Engineer: The target is a domain (IclR-ED) of the probable HTH-type transcriptional regulator ArcR from Halobacterium salinarum: LYRLGREEIDKLATQTRHTAHLVTESDGRQIVLYESMGEESVTTEYHLRMRETPRKLHTSAAGKSILAFLPEGRRETLISEIEFGTESSTPIGSPDALREQLATVRDQGYAINDEEEIHGIRSIGAPIRGRTEDVAGAVSVTAPKTRLQNAEFAGEVPALVMEAANIIEVRLET

The starting nanobody, numbered sequentially along its chain, is: QVQLQESGGGLVQPGGSLRLSCAASGFSVSDALMSWVRQAPGEGREWVSSIGAYTGRPYYADSVKGRFTIARDNVKNTLYLLMDSLKSDDTAVYYCARFVKLGGYPELSWGQGTQVTVSS

The predicted pose of the binder on its target:
């Protein structure tokens, strides 16, 4: 995952001009495997927080994209371990609210974080899936809201993020 | 029903060129990530090239970059691989593959393949 994923993350950072991440999951926590900073990226509190692994999956776009595509039994176990209402890193207030977001993620193929973790920061994440219905990791793009405006956030960038994840999936299966 | 039919393979000398075609039916080639994958005798499958559904951007394996060109014709619903400066290492069966990810599990469909042989 790391070698093939790194190459595609570099391309994604170039294409979007923002920060791109390769993320994996271990024991219900997200781990950053690789970060590439595009031409317009800036160091933010988010970059520092991404380096403070492990974090629970529901707190980020990358993490939500992984969580949404995990096998149902494991997804429900991880949801049951979340203490809603006491975590300052997400506005998600209940298990049912999270499940509704994850259903949307499964339907559209990507997850968003629109200032949910850090004020002024947006991100889009998509899962890297395998043949066995497992999830190898995720791809994400993150930027300040002022540099990732609504049109790109709702259209072009989700498409690029999903495309990068799909390329990694094809390459891993070959 | 989704179908993929590759053609254009054959025997070619080193340094030669070929154009592979993949006629698609049951979906639009612009709605899916389309790929070329090859398999040399006794080896696993190797990703060669993809073209993005949304962006139309080409992606290439390092081993073929600068020599191969992926393209699609949305009117003919056909994917192409233009192969130049062919080497013996390019000898393989070439498959057209459709990769779709629409709110569910990814689906991968393969054609029957077309043989490319680069004889020394």
């Amino acid at each position: 995952l790391y070698r093939l994923g790194r190459e595609e993350i570099d391309k994604l950072a170039t294409q979007t001009r923002h920060t791109a991440h390769l993320v994996t999951e271990s024991d219900g926590r997200q781990i950053v495997l690789y970060e590439s900073m595009g031409e317009e990226s800036v160091t933010t509190e988010y970059h520092l927080r991404m380096r403070e692994t492990p974090r629970k999956l529901h707190t980020s776009a990358a993490g939500k994209s992984i969580l949404a595509f995990l096998p149902e039994g494991r997804r429900e176990t991880l949801i049951s371990e979340i203490e809603f209402g006491t975590e300052s890193s997400t506005p998600i207030g209940s298990p049912d609210a999270l499940r509704e977001q994850l259903a949307t993620v499964r339907d559209q193929g990507y997850a968003i974080n629109d200032e949910e973790e850090i004020h002024g920061i947006r991100s889009i994440g998509a899962p890297i899936r395998g043949r066995t219905e497992d999830v190898a990791g995720a791809v994400s793009v993150t930027a300040p809201k002022t540099r990732l405006q609504n049109a790109e956030f709702a259209g072009e960038v989700p498409a690029l993020v999903m495309e990068a994840a799909n390329i990694i999936e094809v390459r891993l299966e070959t | 029903q989704v179908q993929l039919q590759e053609s254009g393979g054959g025997l070619v000398q080193p340094g030669g060129s070929l154009r592979l075609s993949c006629a698609a039916s049951g979906f639009s080639v612009s709605d899916a990530l389309m790929s070329w994958v090859r398999q040399a005798p006794g080896e696993g499958r190797e990703w060669v090239s993809s073209i993005g559904a949304y962006t139309g951007r080409p992606y290439y394996a390092d081993s073929v970059k600068g020599r191969f060109t992926i393209a699609r014709d949305n009117v003919k619903n056909t994917l192409y691989l233009l192969m130049d400066s062919l080497k013996s290492d390019d000898t393989a069966v070439y498959y057209c593959a459709r990769f779709v990810k629409l709110g569910g599990y990814p689906e991968l469909s393969w054609g029957q393949g077309t043989q490319v042989t680069v004889s020394s």

Analyst: All structures and outcomes here are computed predictions, with no binding measured.

Engineer: The first trial is Y59R, in the binder's CDR2. What happens?

Analyst: Predicted affinity decreases, so the start remains the reference. Tyrosine hydrogen-bonds to target E163 and rests against I167. With arginine, the binder cannot be placed reliably, suggesting the ring matters.

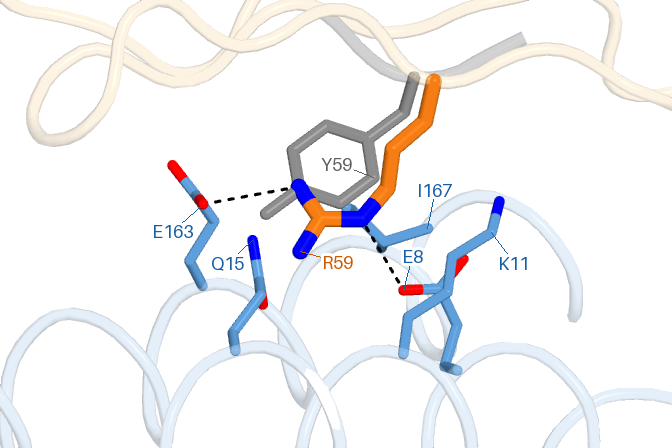
Y59R near target E163 and I167, with the old side chain gray, the new orange and target residues blue. Throughout, dashed lines are the polar contacts of just the one model drawn; a bond that most other predictions lack is treated as absent in the text.

Engineer: What about L33V+P106R, in CDR1 and CDR3?

Analyst: Predicted binding is stronger, and this becomes the reference. The smaller valine keeps target I167 and trades N166 for V170. Arginine lies against target R129 as proline does, despite the like charge, and adds salt bridges to E169 and E173. Neither change can be credited alone.

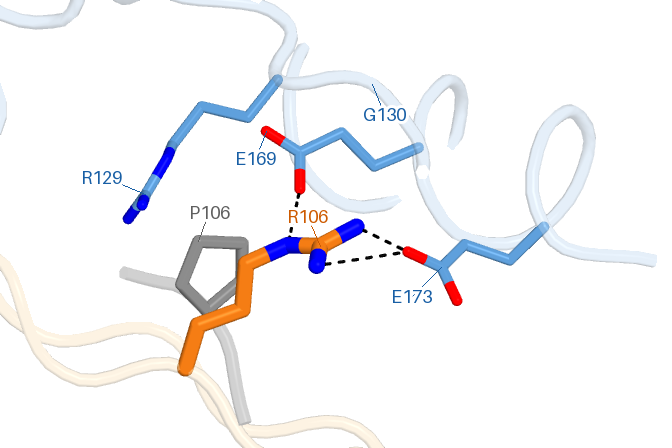
P106R beside target R129, E169 and E173.

Engineer: And Y54F+F99H, in CDR2 and CDR3?

Analyst: The pair is expected to hurt. Binder position 54 keeps its contacts and adds target E156. F99 covers target N166, E169 and V170, whereas histidine retains only V170. That lost packing may be responsible, though the changes are not separated.

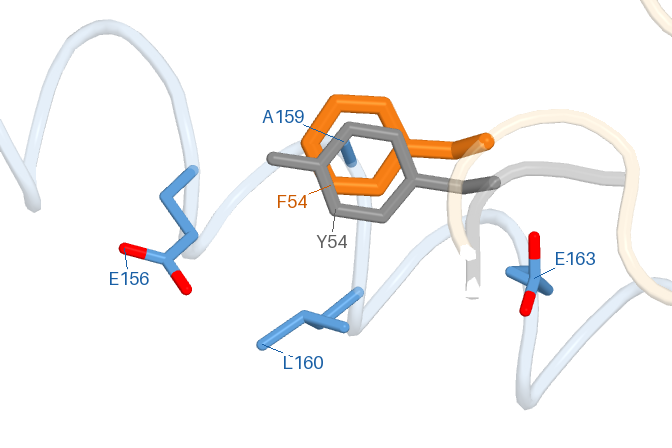
Y54F with target E156, A159, L160 and E163.

Engineer: How does F99R fare?

Analyst: Predicted affinity decreases sharply. No dependable bound arrangement remains, probably because a flexible, charged chain cannot replace the ring on the target helix, even with E169 nearby.

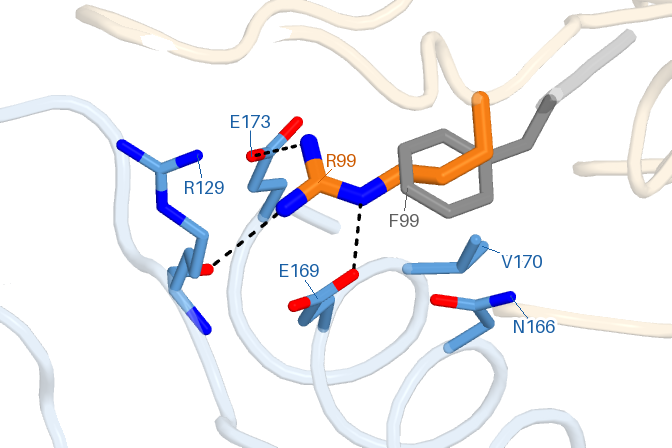
F99R near target N166, E169 and V170.

Engineer: What does A53N do in CDR2?

Analyst: It increases predicted affinity and joins the reference. Both residues hydrogen-bond to target E163 through their backbone, so the contacts do not explain the gain.

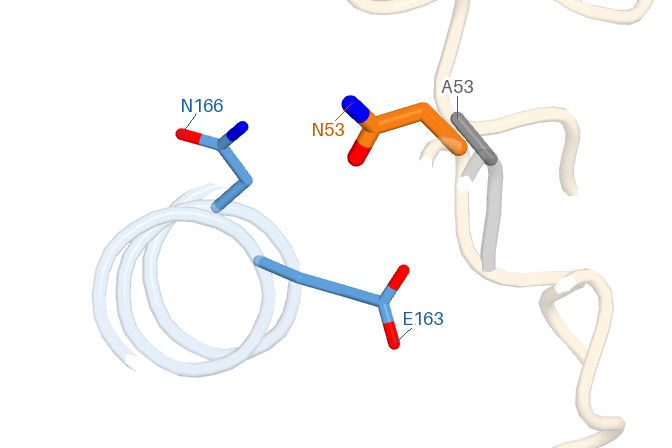
A53N beside target E163 and N166.

Engineer: And N53S at the same position?

Analyst: Predicted binding is slightly weaker. The backbone bond persists, but binder Y59 loses its bond to target E163, and binder K101 and L108 lose packing against target E169 and E173. The effect may be indirect.

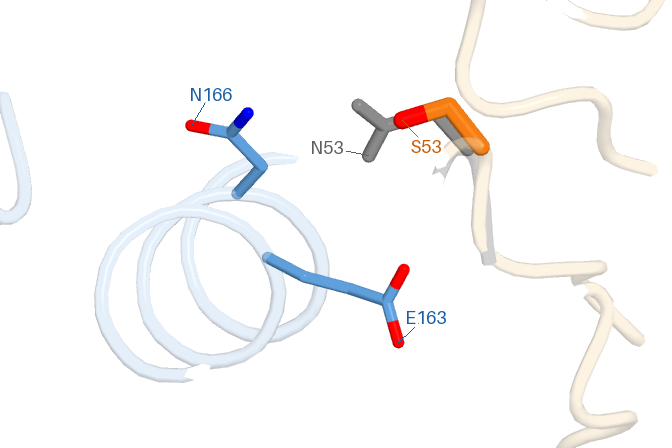
N53S beside target E163 and N166.

Engineer: What about T55R, also in CDR2?

Analyst: It is slightly inferior by the score. Threonine holds target E163 through both backbone and side chain, while arginine only grazes E156. A short polar group seems to fit better than a long, positive one.

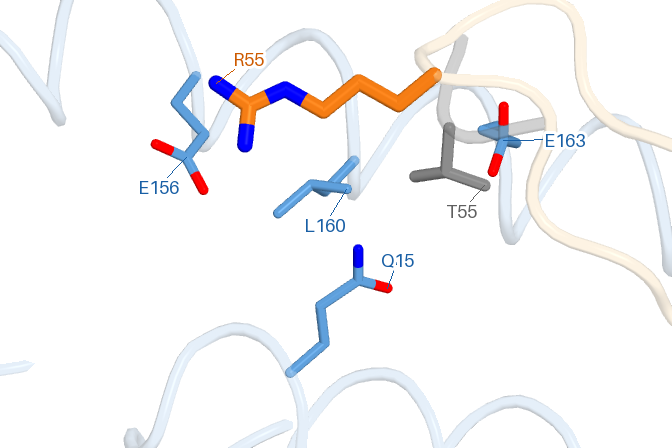
T55R near target E156, L160 and E163.

Engineer: How about G103R in CDR3?

Analyst: Predicted affinity decreases. Both residues only brush the target around D107, but elsewhere binder V33 leaves target I167 and binder N53 loses its bond to target E163. Despite some new contacts, replacing a flexible glycine may unsettle the fit.

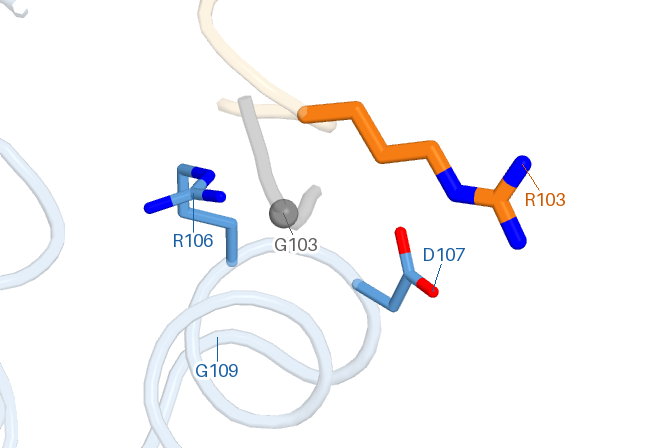
G103R near target R106, D107 and G109.

Engineer: What follows from the binder change R106N?

Analyst: Predicted binding is about the same, and the reference keeps arginine. Asparagine gives up the salt bridges to target E169 and E173 but hydrogen-bonds to the backbone of R129 and G130. Those bridges therefore look replaceable.

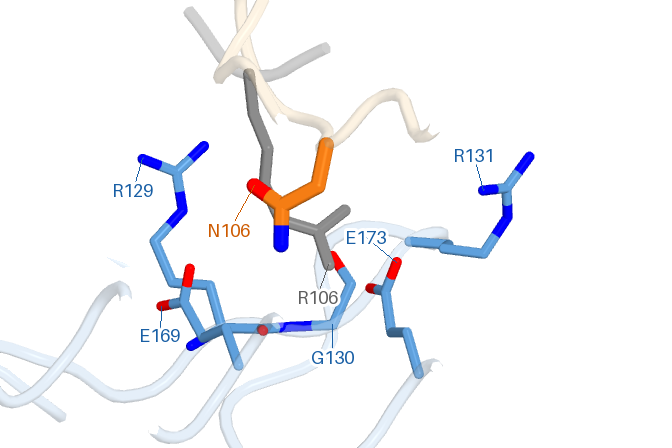
R106N with target R129, G130, E169 and E173.

Engineer: And K101N+L102R in that loop?

Analyst: Predicted affinity is essentially unchanged, so neither is kept. Asparagine loses lysine's salt bridge to target E169 and its bond to the P127 backbone, but hydrogen-bonds to N166 and E169, which may compensate. Binder L102 has no stable contact, and arginine there merely skims target D107.

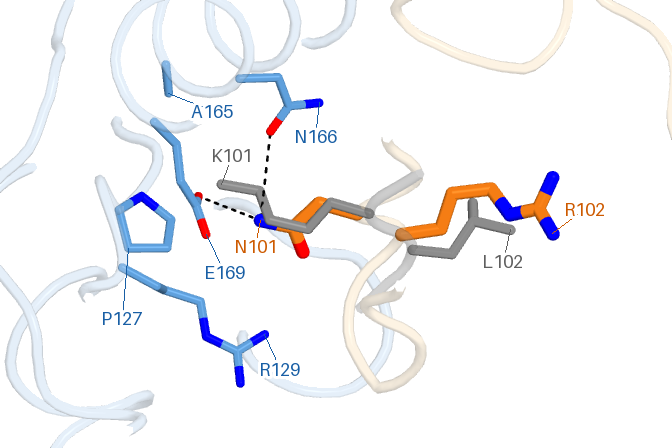
K101N+L102R near target P127, N166 and E169.

Engineer: What about G52Y+R106E, in CDR2 and CDR3?

Analyst: Predicted binding is much weaker. The complex has no trustworthy arrangement. Tyrosine may crowd the space glycine leaves by target E163 and I167, and glutamate may repel E169 and E173. Either could be responsible.

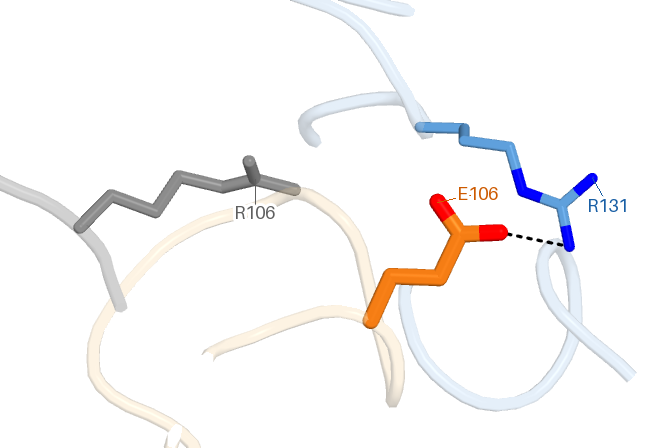
R106E near target R131, with the old binder overlaid on the new pose.

Engineer: How does Y59K+F99Q compare?

Analyst: It is far inferior by the score. The rings lying against target E8, K11 and I167 and against N166, E169 and V170 are both gone, and the binder's placement becomes uncertain. This agrees with the arginine trials at each position.

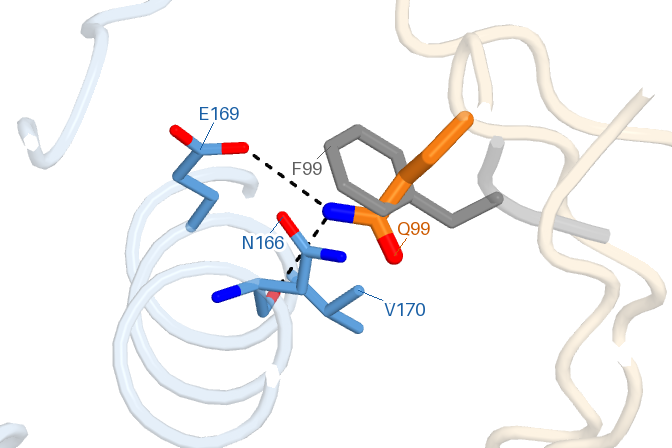
F99Q beside target N166, E169 and V170.

Engineer: What does N53P do?

Analyst: It is expected to hurt slightly. The backbone bond to target E163 gives way to a glancing contact, plausibly because proline has no amide hydrogen to donate.

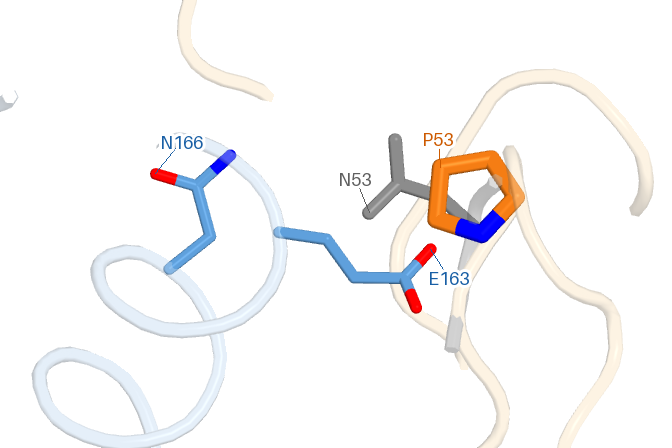
N53P beside target E163 and N166.

Engineer: And K101H?

Analyst: Predicted affinity decreases. Histidine still bonds to target N166 and reaches M162, but loses P127 and E169. Since the tolerated asparagine variant retains a bond to E169, that polar link may matter more than positive charge.

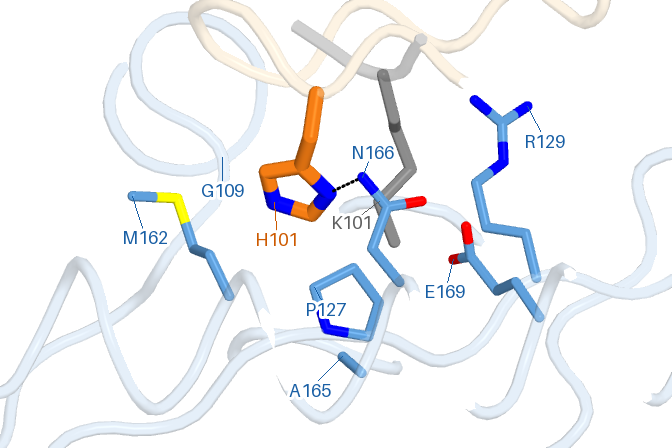
K101H with target P127, M162, N166 and E169.

Engineer: What about N53A+Y54F?

Analyst: Predicted binding is weaker. Both backbone bonds to target E163 survive, but binder Y59 loses its bond there and framework K65 loses a salt bridge to target E7. Undoing A53N could account for the decline, leaving the effect of Y54F unresolved.

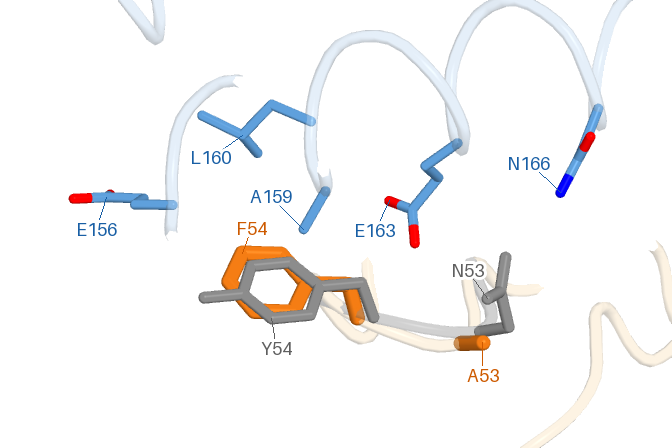
N53A+Y54F near target A159, L160, E163 and N166.

Engineer: How does S50F+G103Q fare, in CDR2 and CDR3?

Analyst: Predicted affinity decreases greatly. Serine hardly meets target I167 and V170, whereas phenylalanine presses on V170. Glutamine skims a shifted patch around target P71, and framework V37 and W47 lose target T174 and R171, respectively. Added bulk at either site may displace the binder.

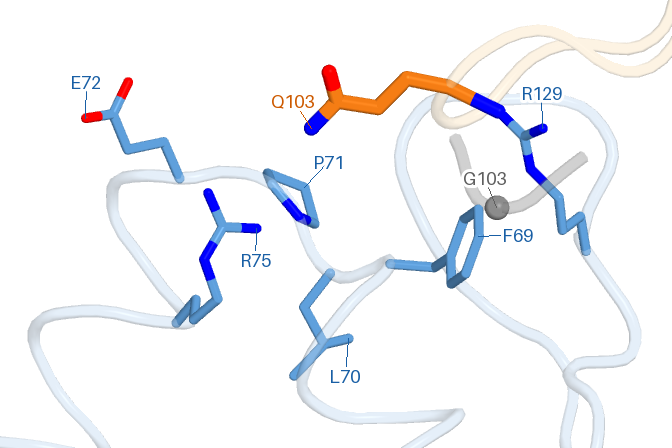
G103Q near target F69, P71 and R129, with the old binder overlaid on the new pose.

Engineer: What about R57S in CDR2?

Analyst: It is superior by the score and becomes the reference. Arginine leans on target Q15, while serine hydrogen-bonds to it. The binder's P58 backbone gains a bond to target K11, and binder Y59 reaches target E7 while losing its bond to E163. The shorter side chain may let this stretch settle closer.

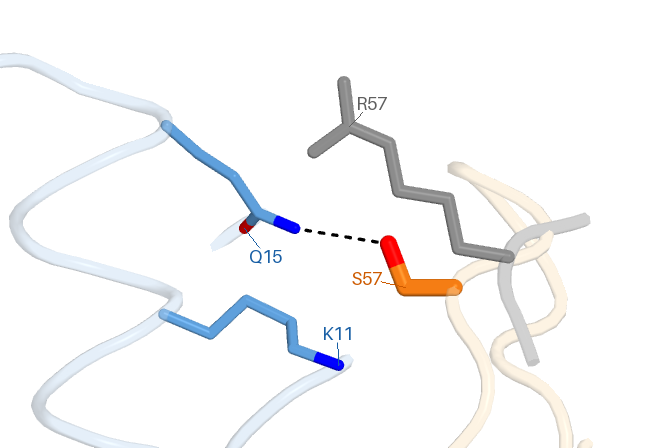
R57S beside target K11 and Q15.

Engineer: And V33Y in CDR1?

Analyst: That is expected to hurt badly. Valine nestles against target I167, whereas tyrosine leaves no reliable placement, probably because its ring is too large for the space.

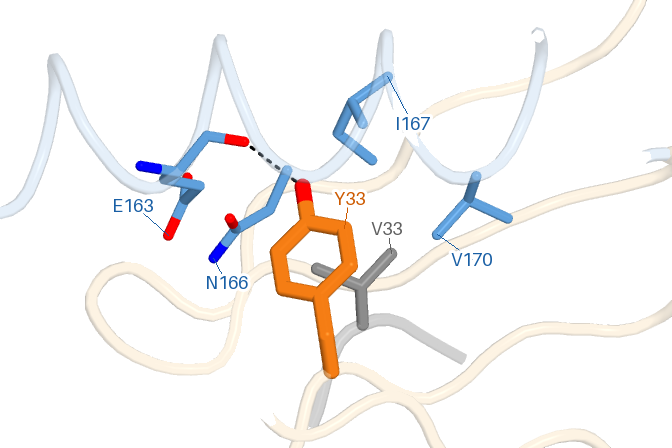
V33Y near target N166, I167 and V170.

Engineer: Which design ranks highest overall?

Analyst: The one carrying L33V+A53N+R57S+P106R, with far stronger predicted binding than the start: QVQLQESGGGLVQPGGSLRLSCAASGFSVSDAVMSWVRQAPGEGREWVSSIGNYTGSPYYADSVKGRFTIARDNVKNTLYLLMDSLKSDDTAVYYCARFVKLGGYRELSWGQGTQVTVSS

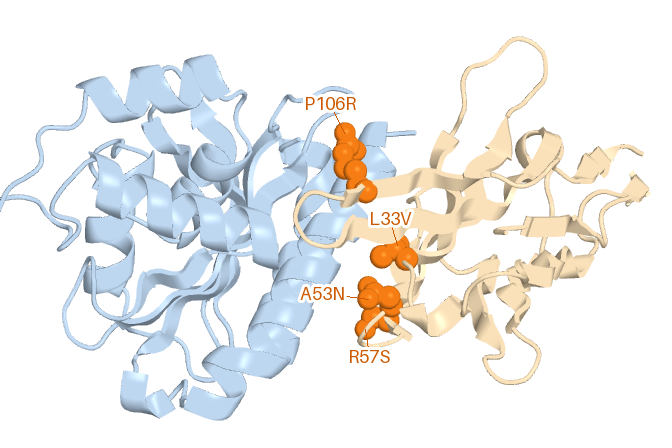
The whole final complex, with the target pale blue, the binder pale orange and side chains that differ from the start as orange spheres.

Engineer: What does this target want from a binder?

Analyst: The predictions favor close coverage of the target helix around E163 to V170, with aromatic rings at binder positions 59 and 99 and a compact aliphatic residue at 33. In CDR2, they favor backbone bonds from positions 53 to 55 to target E163, with asparagine at 53, threonine at 55, and serine at 57 facing target Q15.

In CDR3, they favor polar partners: lysine or possibly asparagine at 101 for target N166 and E169, and arginine or asparagine at 106 for the target loop around G130. They disfavor replacing the rings at binder 59 and 99 with charged or polar chains, or adding bulk at 33 or 103. Large residues at 50 or 52 and an acid at 106 also look risky, though that evidence comes only from paired changes.